# Mutating an antibody Fv against a Roseovarius DUF6950 domain-containing protein

The site on this Roseovarius DUF6950 domain-containing protein mixes aromatic and aliphatic side chains with charged ones. An antibody must cover the nonpolar surface while leaving the polar groups either paired or open to water.

Target sequence: MTDRALLLRQFLDARRTATFRPGLLDCALFAADWIAELTGVDPAASWRGKYRSLEEGRDLLAADGFASPAEVLTSILVKNAGWMQAQTGDVAVLIEADEEAMGIVGGGHIHVLRPMRGLGAVPLDRAIRIYRP

Starting Fv: VH: EVQLVQSGAEVKKPGSSVKVSCKASGYNFNFSSIHWVRQAPGQGLEWIGEIAPLVDRAKYNQKFKDRATLTVDKSTSTAYMELSSLRSEDTAVYYCAREIVRGGSQALGVWGQGTLVTVSS VL: DIQMTQSPSSVSASVGDRVTITCKASQSIYNYLAWYQQKPGKSPKLLIYKVGNLESGVPSRFSDSGSGTDFTLTISSLQPEDFATYFCQQTYSSPWTFGGGTKVEIK

Co-folded model of the target and the binder:
Amino acid sequence: MTDRALLLRQFLDARRTATFRPGLLDCALFAADWIAELTGVDPAASWRGKYRSLEEGRDLLAADGFASPAEVLTSILVKNAGWMQAQTGDVAVLIEADEEAMGIVGGGHIHVLRPMRGLGAVPLDRAIRIYRP
Amino acid sequence: EVQLVQSGAEVKKPGSSVKVSCKASGYNFNFSSIHWVRQAPGQGLEWIGEIAPLVDRAKYNQKFKDRATLTVDKSTSTAYMELSSLRSEDTAVYYCAREIVRGGSQALGVWGQGTLVTVSS
Amino acid sequence: DIQMTQSPSSVSASVGDRVTITCKASQSIYNYLAWYQQKPGKSPKLLIYKVGNLESGVPSRFSDSGSGTDFTLTISSLQPEDFATYFCQQTYSSPWTFGGGTKVEIK
């Protein structure tokens, strides 16, 4: 029905068996790839390919004045309120194992790329903040 | 030393358009949203909208979405607000403001000096 | 839209007085609230964001409190430079709405 919903299905299908690799494809870069698909601009261009662990990635962000990947998203996206107003294609921030994770809203869920399990889905009410690319 | 410098005051006739510029300096323009807020004489503050320069996306207060256009020129670190079909009630000081990045807040940490737009018949 | 009701609309006070300004939201905004100071002919200046976060360079006599729908800005000991108009703003849900303002005047 919507271009956004169709694009998201294609985006997710292409990544169904993707391997988590910090600096190449991780939960932050998963969200960045989706933002680039919708906008044509890579919000992670300054950091992509420059780290090999999540810790190193956080160090690169800190050196540029960002406390987290979520803070980067806050700085470059127009914001929404909470998860109850989320729409397909929104980027969500949530907490997994005491760490920030980022995912993409679709079908009443958040699609999240994880280190060991790959692409999965969690309930929408897990989102602490929503951003609309 | 973050600064937002706006274009000068304008006097406009009803039915015309105005385009206010907001030149930013002292920070990475692509990594903060610019908001536009107006204040009619003796009145409070009214949010018009915001634009995220990196992704070139705008969000508008529904009251203004048919008449306001927010744009950016990333090469000159300049944001623009255009308001069309002007009426006397659009007479106000128009501010641009930079959103702070901390804590996911949308608080407005640095404001331009304001641009008075007077709409008179 | 979330309405922000600010009171009082004005207050007359003397240097050294404790001044309290309230702001009420028409629905819960959790702690997504900001306070601004505006002097005549000048742009607003951010004082506090996301309840409890004092902006750099803002004197410690400024504080706020609240969550949900009811919020308070306090100036513990009013100084001559504090005579201004104060606005609250909710930053929870678009459109970003402001309170009507509170003018703090010299008695």

Numbering is sequential along each chain, not by an antibody scheme. Initially, heavy-chain F31, L54 and V55 lie around target I76, heavy-chain E99 forms a salt bridge with target K79, and light-chain Y32 rests against target R129. Each round is compared with the template, the best design so far. All structures and mutation effects are inferred from computation, not measured.

Round 1. Heavy-chain R57Y/Q106Y replaces an arginine that hydrogen-bonds to the target's L38 backbone and contacts its P133, and a glutamine lying against target K79. The modelled interaction gets much weaker, and the template stays. No reliable binding geometry emerges; losing the arginine's hydrogen bond may contribute.

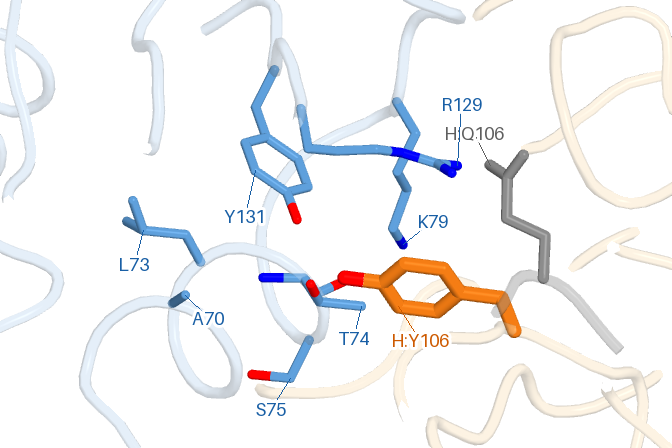
Heavy-chain Q106Y overlaid on the template's pose, with the old side chain gray, the new one orange, and target residues including T74, K79 and R129 blue. Each close-up shows one of several predicted models, with close polar atoms joined by dashes; the text counts only contacts that most of the models share.

Round 2. Heavy-chain F31Y/A52I/V101L enlarges three side chains. On the target, the phenylalanine meets W47, F66, V72 and I76, the alanine L77, and the valine E71. The variant badly underperforms in silico and is dropped. Its placement is uncertain, but a hydroxyl in a nonpolar patch or crowding by the larger residues could be responsible.

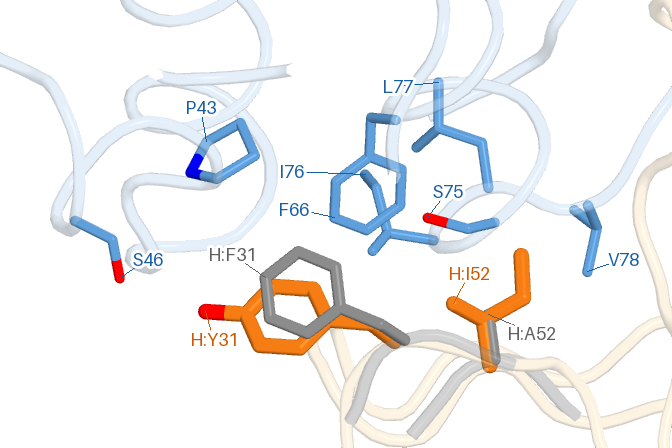
Heavy-chain F31Y/A52I overlaid on the template's pose near target F66, I76 and L77.

Round 3. Heavy-chain F31V shrinks the same nonpolar contact, while light-chain Y92T removes a ring that grazes target N80, A81 and G82. Binding is predicted to be weaker, so neither is kept. The new contacts are unresolved; valine may be too short to span the patch that phenylalanine covers.

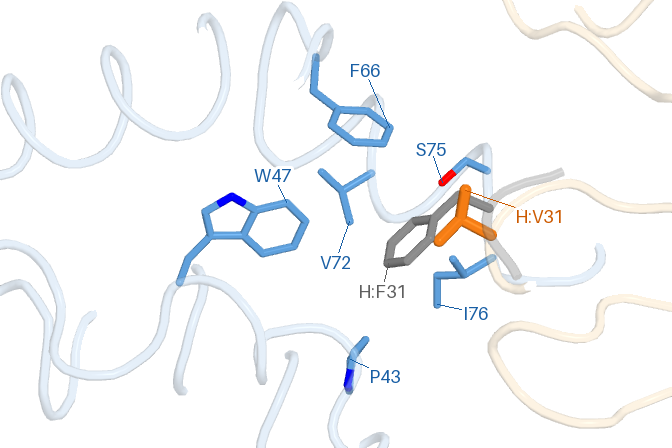
Heavy-chain F31V overlaid on the template's pose near target W47, F66 and V72.

Round 4. Heavy-chain S32Y/K59T/V101H alters a serine brushing target S75, a lysine contacting target V78 and hydrogen-bonding to N80, and the valine against target E71. The modelled interaction weakens sharply, leaving the template unchanged. Without a dependable pose, lost lysine contacts and poorly accommodated rings both remain possible causes.

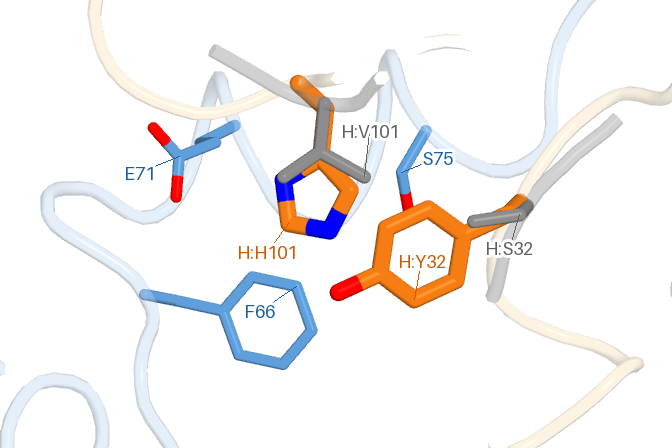
Heavy-chain S32Y/V101H with target F66, E71 and S75.

Round 5. Heavy-chain V55W/G104Q accompanies light-chain Y92N. The valine sits among target T39, I76 and L77, the glycine skims target R129, and the tyrosine grazes the target's N80–G82 loop. The combination is predicted to bind far more weakly and is discarded. No clear pose results; tryptophan may overfill the valine's space, though its effect is not isolated.

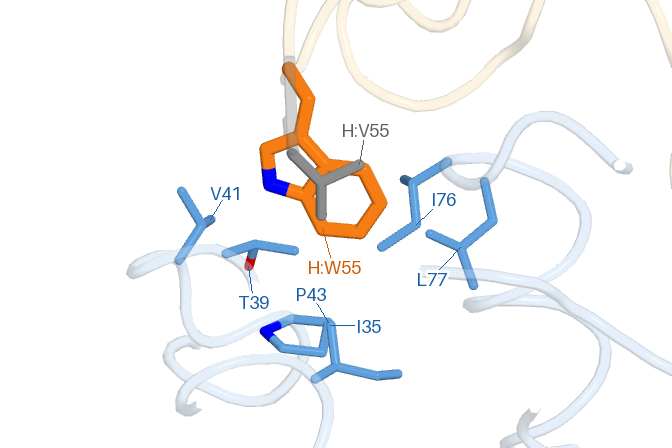
Heavy-chain V55W with target T39, I76 and L77.

Round 6. Heavy-chain F31Y/R57Y changes the contacts with the target's W47 patch and L38 backbone, and light-chain T91D changes a residue just reaching target R129. This variant greatly underperforms the template in silico and is set aside. Aspartate could in principle pair with arginine, but no trustworthy geometry shows this, and disturbing two established contacts may outweigh any benefit.

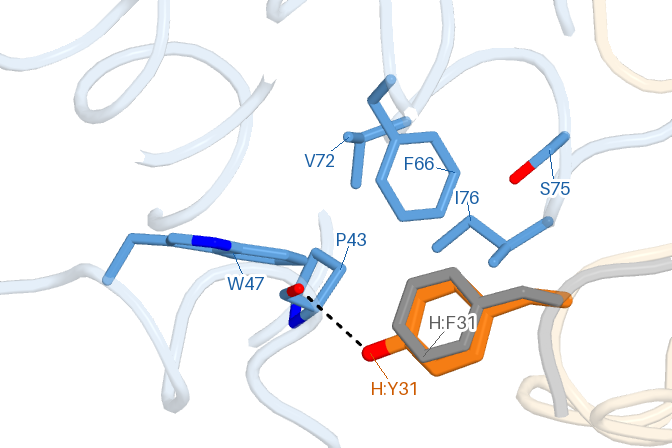
Heavy-chain F31Y with target W47, F66 and I76.

Round 7. Heavy-chain V55N and light-chain Y92M replace the valine against target T39, I76 and L77 and the tyrosine beside target A81. Predicted binding is much weaker, and the template stands. The complex is poorly defined, but burying a polar amide against largely nonpolar neighbours is a plausible cost.

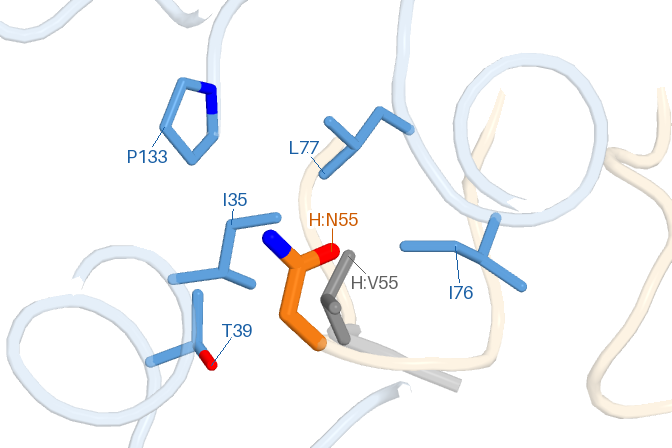
Heavy-chain V55N overlaid on the template's pose near target T39, I76 and L77.

Round 8. Heavy-chain F31E/R57H exchanges the ring against target W47 and F66 and the arginine reaching target L38. The modelled interaction gets far weaker, and both mutations are dropped. New contacts cannot be assigned. Glutamate probably suits the hydrophobic patch poorly, and histidine may fall short of the backbone.

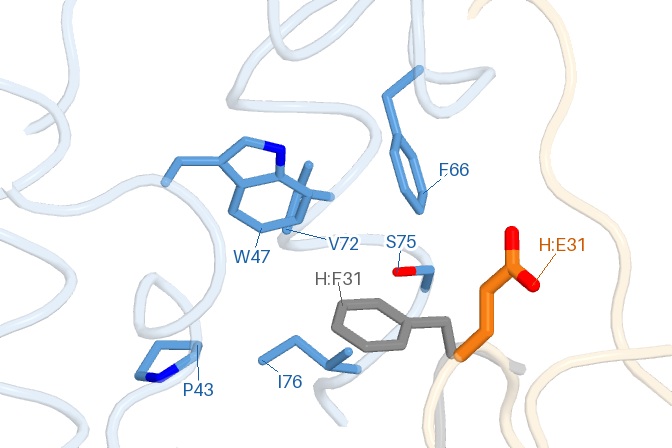
Heavy-chain F31E overlaid on the template's pose near target W47, F66 and I76.

Round 9. Heavy-chain A52T/Q106N enlarges the alanine on target L77 and shortens the glutamine on target K79. The pair underperforms in silico and is not retained. No reliable pose distinguishes crowding by the branched, polar threonine from the amide's reduced reach.

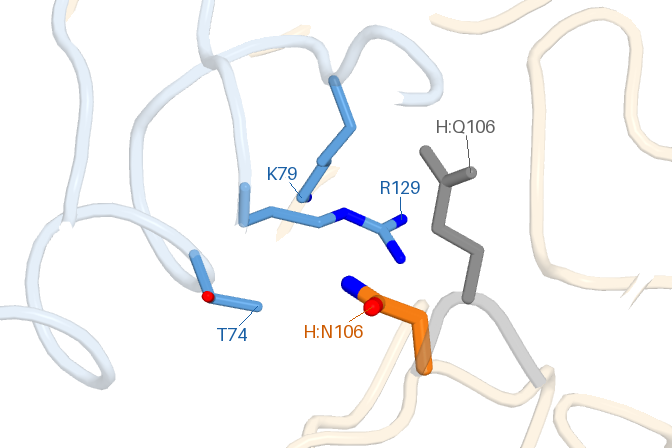
Heavy-chain Q106N overlaid on the template's pose near target T74, K79 and R129.

Round 10. Heavy-chain F31L/R57L puts leucine at the contacts with the target's W47 patch and with its L38 and P133. Much weaker binding is predicted, so the template remains. The geometry is uncertain, but leucine offers neither a flat ring nor a side-chain hydrogen-bond donor, and either loss could matter.

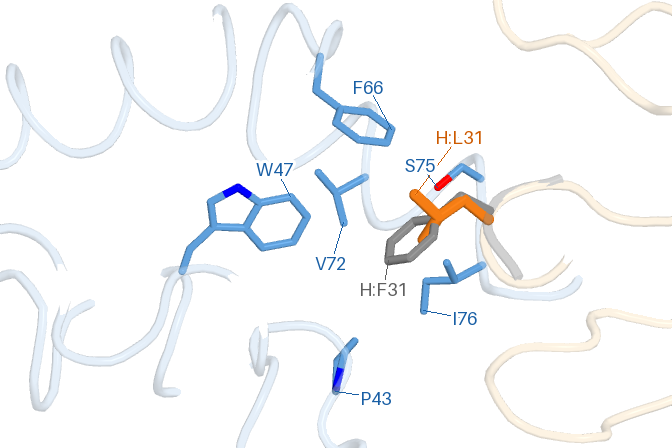
Heavy-chain F31L overlaid on the template's pose near target W47, F66 and I76.

Round 11. Heavy-chain V55F/Q106N changes the valine among target T39, I76 and L77 and the glutamine against target K79. The variant underperforms by a wide margin in silico and is discarded. Its contacts are unresolved. It fares worse than round 9, which shares Q106N, suggesting that a ring fits poorly at heavy-chain position 55.

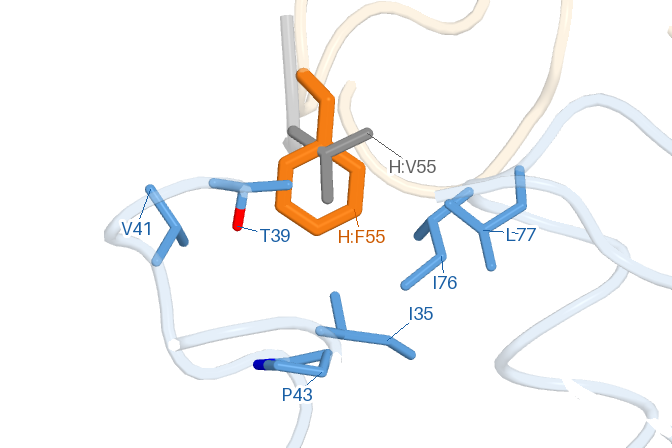
Heavy-chain V55F with target T39, I76 and L77.

Round 12. Heavy-chain S32H/S33I replaces two CDR-H1 serines that lightly touch target S75, the second also skimming target L77 and K79. The modelled interaction gets stronger, and this becomes the template. Histidine still only brushes target S75, whereas isoleucine settles against target S75 and I76. Heavy-chain V55 loses contact with target I76, and light-chain Y32 loosens from target R129. Isoleucine plausibly fills underused space, although the two mutations are not separated.

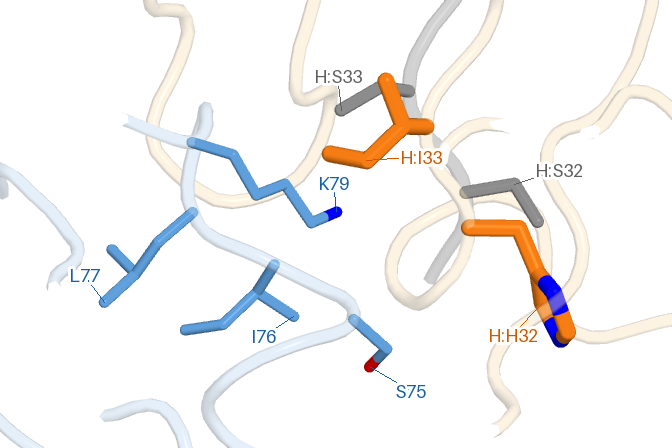
Heavy-chain S32H/S33I with target S75, I76, L77 and K79.

Round 13. Heavy-chain A52Y/G103E changes an alanine now grazing target I76, L77 and V78, and a glycine with no consistent target contact. The design is predicted to bind far more weakly, so the round 12 template stays. No dependable pose emerges. Tyrosine may be too large here, or glutamate may restrict a CDR-H3 shape that glycine allows.

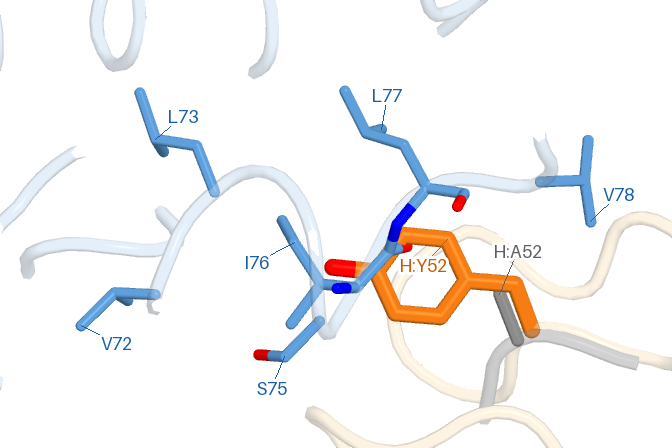
Heavy-chain A52Y overlaid on the template's pose near target I76, L77 and V78.

Round 14. Heavy-chain G104Y/S105W replaces a glycine skimming target R129 and Y131 and a serine without a regular target partner. The variant outperforms the template in silico and replaces it. Tyrosine lies against target A70, V93, E100, I128 and R129, hydrogen-bonding to E100 and, through its backbone, to R129. Heavy-chain V101 gains contacts with target T74 and S75, and the heavy-chain G103 backbone bonds to target E71. This broader CDR-H3 footprint probably explains the gain. Tryptophan finds no steady partner, so contacts cannot account for any contribution it makes.

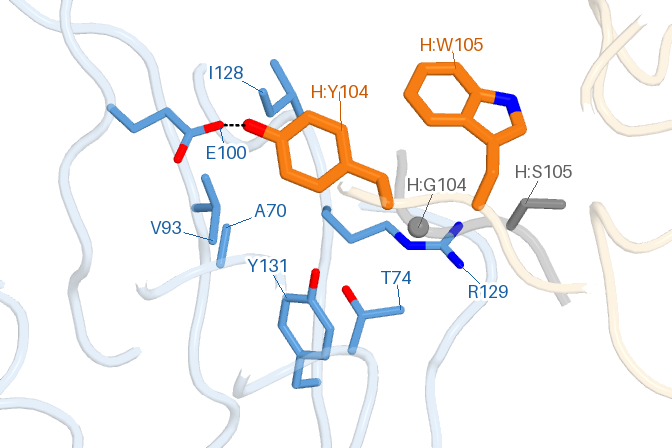
Heavy-chain G104Y/S105W with target A70, V93, E100, I128 and R129.

Round 15. Heavy-chain N30D/Q106N accompanies light-chain Y32W. The original asparagine brushes target I76, the glutamine contacts target T74 and K79 and hydrogen-bonds to R129, and the tyrosine grazes target R129. Tighter binding is predicted, and all three are kept. Heavy-chain D30 has no consistent contact, while heavy-chain N106 retains only the hydrogen bond. Light-chain W32 covers target A81 and R129, the light-chain T91 backbone bonds to target R129, and light-chain W96 meets target K79. Heavy-chain Y104 loses target A70, V93 and its bond to E100. Closer light-chain engagement may outweigh these losses, but no single mutation can be credited.

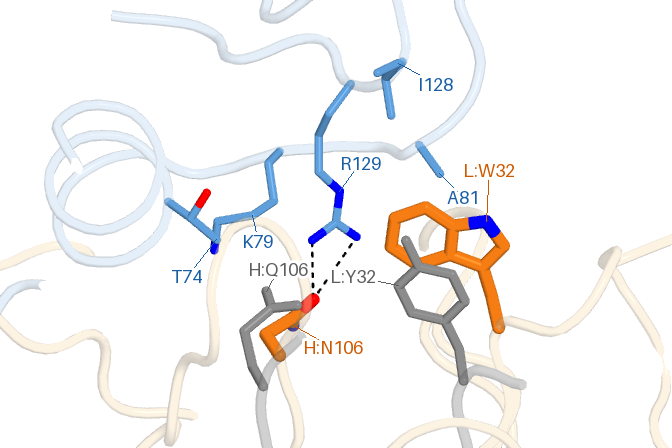
Heavy-chain Q106N and light-chain Y32W with target K79, A81 and R129.

The round 15 design is the best overall and is predicted to bind far more tightly than the starting Fv. It carries heavy-chain N30D/S32H/S33I/G104Y/S105W/Q106N and light-chain Y32W.

Final Fv: VH: EVQLVQSGAEVKKPGSSVKVSCKASGYNFDFHIIHWVRQAPGQGLEWIGEIAPLVDRAKYNQKFKDRATLTVDKSTSTAYMELSSLRSEDTAVYYCAREIVRGYWNALGVWGQGTLVTVSS VL: DIQMTQSPSSVSASVGDRVTITCKASQSIYNWLAWYQQKPGKSPKLLIYKVGNLESGVPSRFSDSGSGTDFTLTISSLQPEDFATYFCQQTYSSPWTFGGGTKVEIK

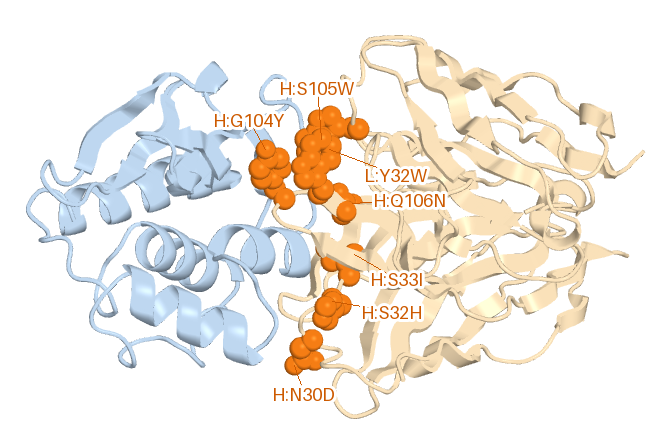
The final complex, with the target pale blue, the binder pale orange and side chains differing from the start as orange spheres.

The predictions favor a nonpolar core around target I76 and L77: phenylalanine at heavy-chain 31, also reaching target W47 and F66, and branched aliphatic residues at heavy-chain 33, 54 and 55. Long charged side chains border it, with heavy-chain R57 and K59 bonding to the target backbone at L38 and K79, and heavy-chain E99 pairing with the K79 charge.

They also favor surrounding target R129 with aromatics at heavy-chain 104 and light-chain 32 and an amide at heavy-chain 106. Heavy-chain V101 and G103 engage the target helix at E71, while light-chain Y92, S94 and W96 hold the target's K79–A81 stretch.

Designs that gain in silico each enlarge a residue that previously only grazed the target, though enlargement alone is no guarantee. The changes to avoid appear to be replacing heavy-chain F31 or R57, enlarging heavy-chain A52, and making heavy-chain V55 aromatic or polar. Because every mutation comes with others, these preferences remain inferences from combinations.